# Side-chain changes in a minibinder for a PqqD family protein

The target is a PqqD family protein from Micrococcaceae.

Target sequence: MDKWYRPSGIAFELCEEAVYVLDLRDLQGDLRPRALQGPAAAIWLTLGTVDSPCPELDLVKSVAEEYGMELHEIEGPALDFLRDLESAGLAERMHA

Starting binder sequence: SREELEREYLALREEVVEKLFAKRTVEDMSNPGGLEGTPEEIIARLVNSPSFEQALRAIVAARQ

Modelled complex:
Amino acid sequence: MDKWYRPSGIAFELCEEAVYVLDLRDLQGDLRPRALQGPAAAIWLTLGTVDSPCPELDLVKSVAEEYGMELHEIEGPALDFLRDLESAGLAERMHA
Amino acid sequence: SREELEREYLALREEVVEKLFAKRTVEDMSNPGGLEGTPEEIIARLVNSPSFEQALRAIVAARQ
């Protein structure tokens, strides 16, 4: 069962329906902020912490409930976006 | 020492803030729809956030 969390060292600022994130661990690289809007912001904000990671199903259910959607409608896109966050280093998973 | 950590934090902050404003870019990872604000405005919000300070201080502390 995969669990997801936000790595430490990522700064963020919530503004209305967007969250802006910056990976400060990547100081030598491009060091560019990223914007997450609407459902993407909700996904990122629902991630756990390294000490209390969020089970993947609970994360998807929480976002579906927030947007009044059925689980089957959002599960695929949500999992795809979690993989995008992982590739960008903005989310990590734990195979408990 | 606290004074060494504070000095390192302030130096790192200045370097990071300068680099952010020099590059002046923000990537929208959502579906393309446009940003709410200019890159400069977004960067300003980020660098003045408590999360930014907390993250930088944690990085400096981990370097010990």

Every structure and binding outcome here is a computed prediction, and none has been measured.

## 1. Val16Tyr

Val16, in the binder's first helix, only grazes target Leu24, Leu27 and Leu31. The predicted verdict on tyrosine is detrimental, so the starting design remains the baseline. Tyr16 packs against all three leucines and hydrogen-bonds to the backbone of Leu24 and Leu27, but binder Leu46 loses target Leu22. The bulky ring may disturb the surrounding fit.

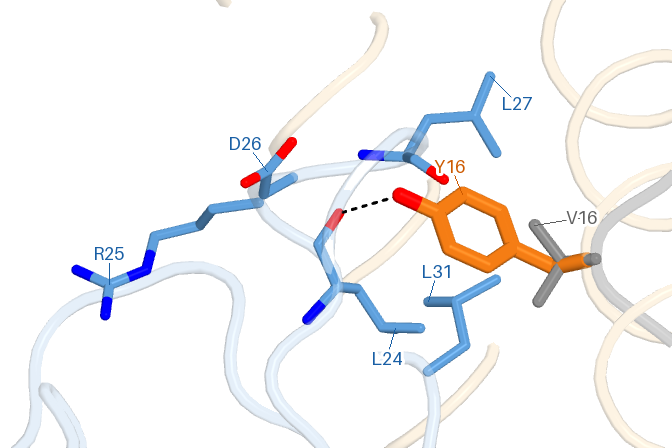
Val16Tyr near target Leu24, Leu27 and Leu31, with the old side chain gray, the new one orange and target residues blue. In every panel, a dashed line is a polar contact in that particular model; the description keeps to bonds found in a majority of the models.

## 2. Glu36Lys

Glu36, in a binder loop, lies near the like-charged target Glu16 and makes a backbone hydrogen bond to target Tyr20. With lysine, predicted binding is essentially unchanged, and the baseline stays. Lys36 merely brushes target Tyr20 and Gln37. It forms no salt bridge with Glu16, which may explain why reversing the charge brings nothing.

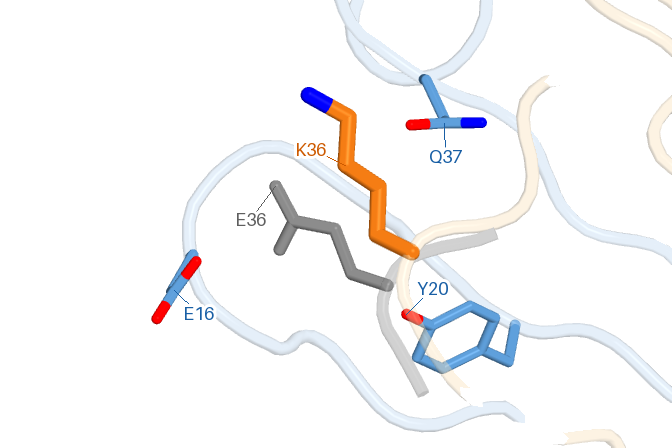
Glu36Lys near target Glu16, Tyr20 and Gln37.

## 3. Glu36Gly

This change removes the binder side chain beside target Glu16 and Tyr20 altogether. The candidate is predicted to bind about as well as the baseline and is not kept. Gly36 scarcely meets the target, while binder Leu35 picks up a backbone hydrogen bond to target Tyr20. The glutamate side chain appears dispensable.

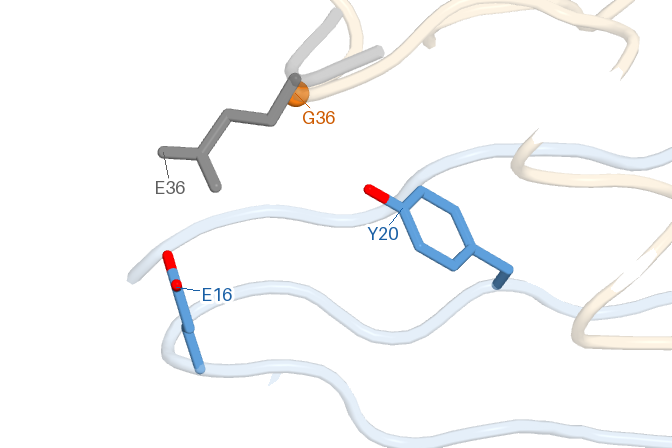
Glu36Gly near target Glu16 and Tyr20.

## 4. Lys19Tyr

Lys19, in the binder's first helix, rests against target Leu31. Tyrosine is expected to leave complex formation largely unaffected, so lysine stays. Tyr19 keeps that contact and adds a hydrogen bond to target Asp30. Either a ring or lysine's hydrocarbon stem can cover a leucine, and the new bond may simply replace one to water.

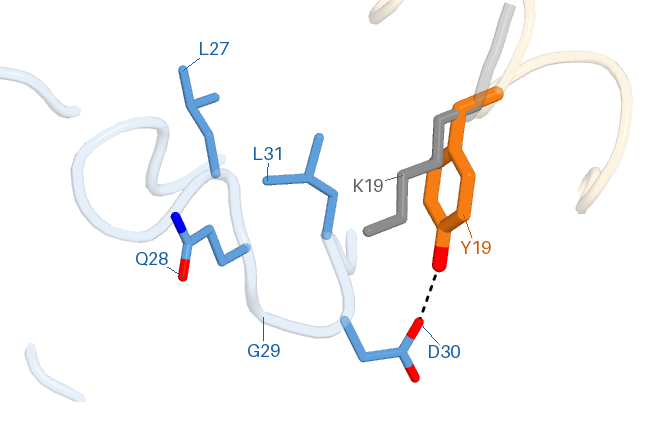
Lys19Tyr beside target Asp30 and Leu31.

## 5. Glu36Met

Methionine puts an uncharged chain in place of the binder glutamate near target Glu16 and Tyr20. The change is predicted to be inconsequential, and the baseline stands. Met36 makes only glancing contact with target Glu16, Tyr20 and Gln37. Three very different replacements fare alike, suggesting that the nearby like charges cost little.

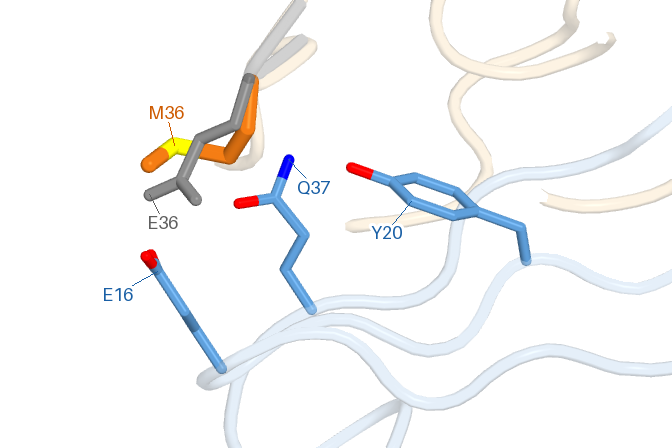
Glu36Met near target Glu16, Tyr20 and Gln37.

## 6. Ile43Phe

Ile43, in the binder's second helix, lightly touches target Pro33. With phenylalanine, predicted binding is severely impaired, and the change is dropped. The ring packs on Pro33, but binder Leu20 loses target Leu31 and binder Gly34 loses its hydrogen bond to target Gln37. The extra bulk may push neighboring parts of the interface out of place.

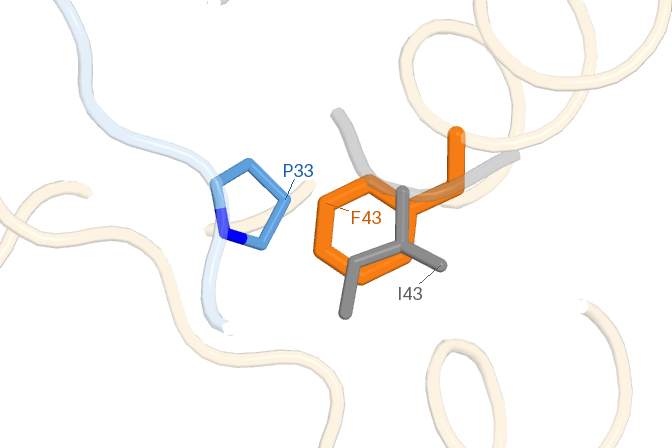
Ile43Phe beside target Pro33.

## 7. Leu20Tyr

Leu20, in the binder's first helix, sits against target Leu22, Leu31 and Pro33. The tyrosine candidate is predicted to be a much weaker binder than the baseline and is discarded. No reliable bound arrangement emerges, so its contacts cannot be described. A larger ring with a polar tip plausibly fits this hydrophobic patch poorly.

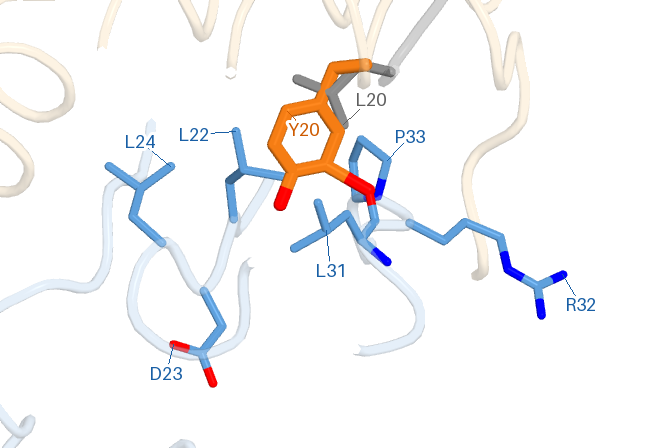
Leu20Tyr with target Leu22, Leu31 and Pro33.

## 8. Leu46Tyr

Leu46, in the binder's second helix, packs against target Phe12, Tyr20, Leu22 and Pro33. Tyrosine is expected to strongly disfavor complex formation, so leucine stays. Tyr46 gives up target Tyr20 and Pro33, reaching instead to Glu13 and Ala11, whose backbone it hydrogen-bonds. The ring may be too long for the space leucine occupies.

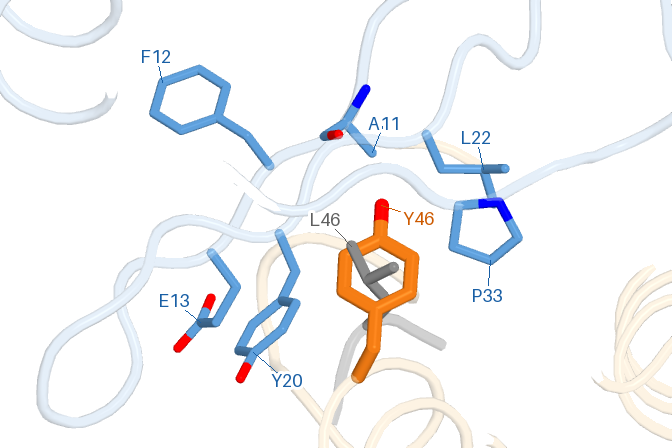
Leu46Tyr among target Ala11, Phe12, Glu13, Tyr20, Leu22 and Pro33.

## 9. Val16Ile

Isoleucine adds one carbon to binder Val16, which sits loosely by target Leu24, Leu27 and Leu31. The predicted effect is negligible, and valine is retained. Ile16 packs on all three, while binder Leu56 loses target Leu24, so gain and loss may cancel. The site seems to tolerate modest growth, though not a tyrosine ring.

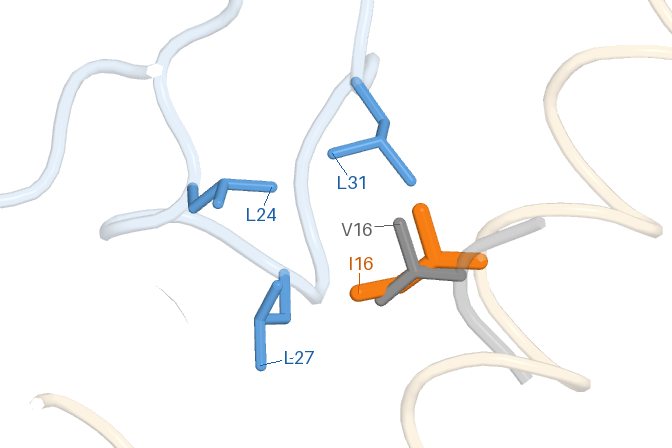
Val16Ile near target Leu24, Leu27 and Leu31.

## 10. Val26Thr

Val26, in the binder loop after the first helix, lies against target Pro33 and Arg34. With threonine, predicted binding is impaired, and the baseline is kept. Thr26 holds Pro33 but loses Arg34, and binder Gly34 loses its hydrogen bond to target Gln37. The two side chains are similar in shape, so the likely cost is a hydroxyl where a methyl group packed.

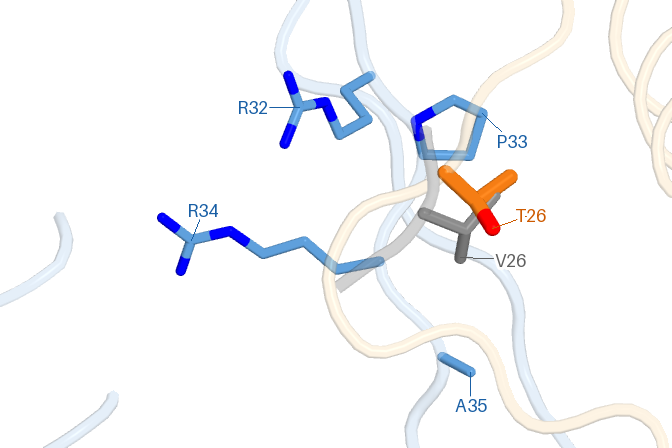
Val26Thr beside target Pro33 and Arg34.

## 11. Leu20Ala

Alanine shortens the binder side chain that covers target Leu22, Leu31 and Pro33. This candidate is predicted to bind far more weakly than the baseline and is set aside. Ala20 retains only a faint contact with Leu31, probably leaving a gap. Taken with the tyrosine result, this points to a need for a medium-sized hydrophobic residue.

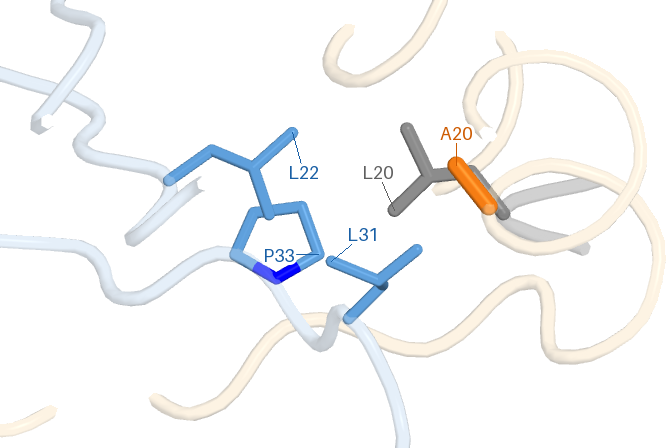
Leu20Ala near target Leu22, Leu31 and Pro33.

## 12. Ser30Phe

Ser30, in a binder loop, hydrogen-bonds to the backbone of target Gln37. Phenylalanine is expected to disfavor complex formation and is not adopted. The ring reaches target Leu36, Ala40, Phe81 and Asp84, but the hydrogen bond disappears and binder Met29 loses target Asp84 and Leu85. The new packing apparently fails to repay the lost bond and the disturbed methionine.

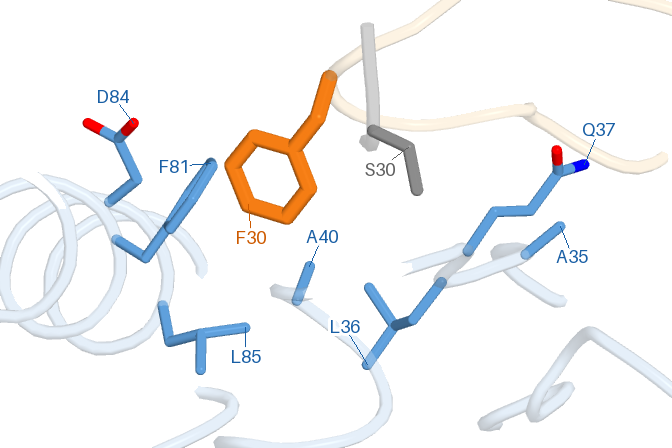
Ser30Phe among target Leu36, Gln37, Ala40, Phe81, Asp84 and Leu85.

## 13. Gly37Lys

Gly37, in a binder loop, has no consistent contact with the target. The predicted verdict on lysine is beneficial, and this candidate becomes the baseline. Lys37 packs against target Cys15 and Tyr20, although binder Met29 loses target Asp84. No salt bridge appears, so the benefit probably comes from the long side chain covering additional surface, or from a less flexible loop.

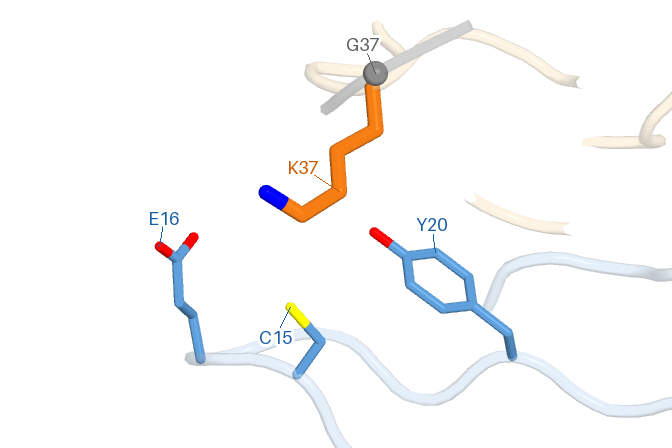
Gly37Lys near target Cys15, Glu16 and Tyr20.

## 14. Leu46Ile

In the new baseline, binder Leu46 contacts target Phe12, Tyr20, Val21, Leu22 and Pro33. With isoleucine, predicted binding is about the same, so leucine remains. Ile46 loses Phe12 and Val21 but keeps the other three. Unlike tyrosine, it matches leucine's size and stays against target Tyr20, which may be what counts.

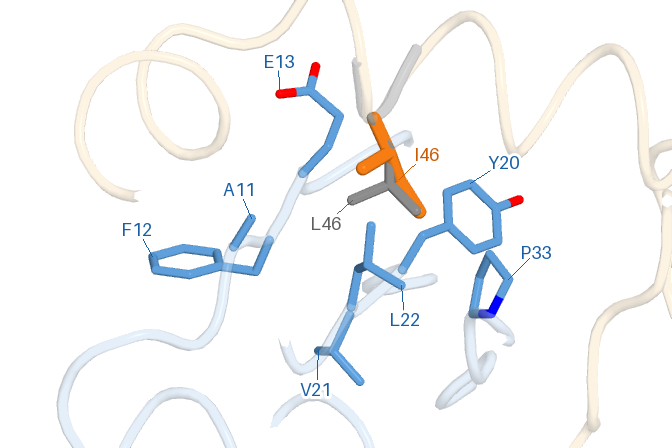
Leu46Ile among target Phe12, Tyr20, Val21, Leu22 and Pro33.

## 15. Ala55Val

Ala55, in the binder's third helix, packs only on target Gly9. The valine candidate is predicted to be a stronger binder than the baseline and replaces it, carrying Lys37 forward. Val55 touches target Gly9, Ala11 and Leu24, and binder Ile59 gains target Leu27. Two added methyl groups likely fill spare hydrophobic space, outweighing lost contacts with target Arg32 and Pro33 elsewhere.

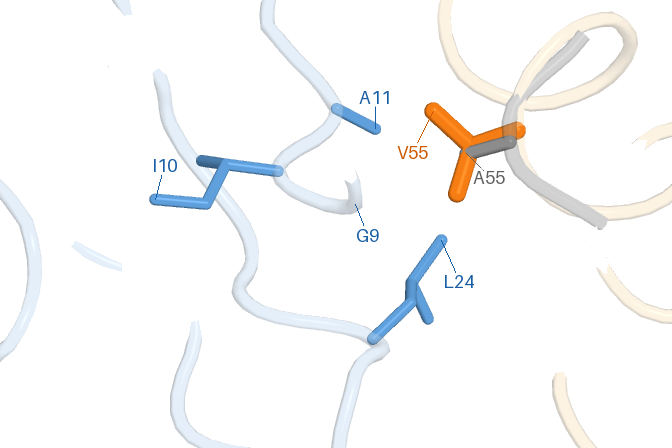
Ala55Val near target Gly9, Ala11 and Leu24.

## 16. Gly34Ser

Gly34, in a binder loop, hydrogen-bonds through its backbone to target Gln37. Serine is expected to make little difference to complex formation, and glycine stays. Ser34 only brushes Gln37, without the bond. That bond alone therefore seems to matter little, and its loss is unlikely to explain the earlier Ile43Phe and Val26Thr outcomes.

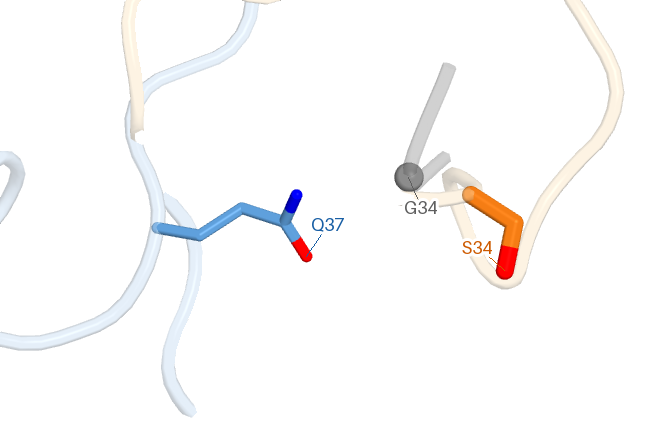
Gly34Ser beside target Gln37.

## 17. Leu35Ile

Leu35, in the same binder loop, makes light contact with target Ala35 and Gln37. Isoleucine is predicted to be inconsequential, and the baseline holds. Ile35 packs more closely on Ala35, but exchanging isomers against so small a side chain probably buries little extra surface.

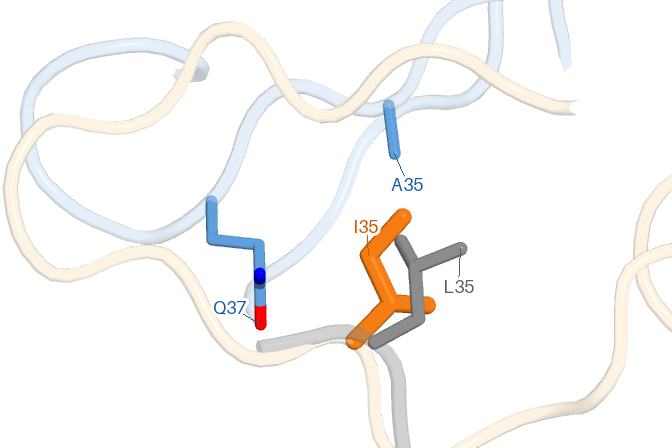
Leu35Ile near target Ala35 and Gln37.

## What the target favors

The best design is Gly37Lys+Ala55Val. It has a confidently modelled interface and is predicted to bind far better than the starting design.

Final binder sequence: SREELEREYLALREEVVEKLFAKRTVEDMSNPGGLEKTPEEIIARLVNSPSFEQVLRAIVAARQ

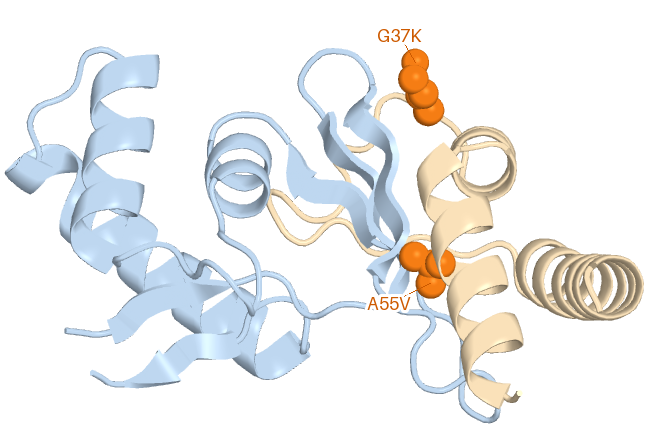
The whole final complex, with the target pale blue, the binder pale orange and the changed side chains, Lys37 and Val55, as orange spheres.

The predictions favor a hydrophobic center built from medium-sized aliphatic side chains. Binder position 20 suits leucine against target Leu22, Leu31 and Pro33, and position 46 accepts leucine or isoleucine against target Tyr20 and Leu22. Binder Phe52, Leu56 and Ile59, which were not varied, cover target Leu24.

In the binder's long loop, the predictions favor nonpolar valine at 26 and hydrogen-bonding serine at 30. Between them, the untested Glu27 and Met29 form backbone hydrogen bonds with target Ala35. Glu27 also makes a salt bridge to target Arg34, and Met29 packs on target Leu36, Leu85 and Ala88.

The predicted gains come from extending very small residues toward unused surface: lysine at binder position 37 beside target Cys15, and valine at 55 beside target Ala11 and Leu24. Binder positions 19, 34, 35 and 36 are indifferent to the changes tried. The predictions argue against shrinking Leu20, making Val26 polar, or placing aromatic rings at binder positions 16, 20, 30, 43 and 46, even where a ring makes new contacts.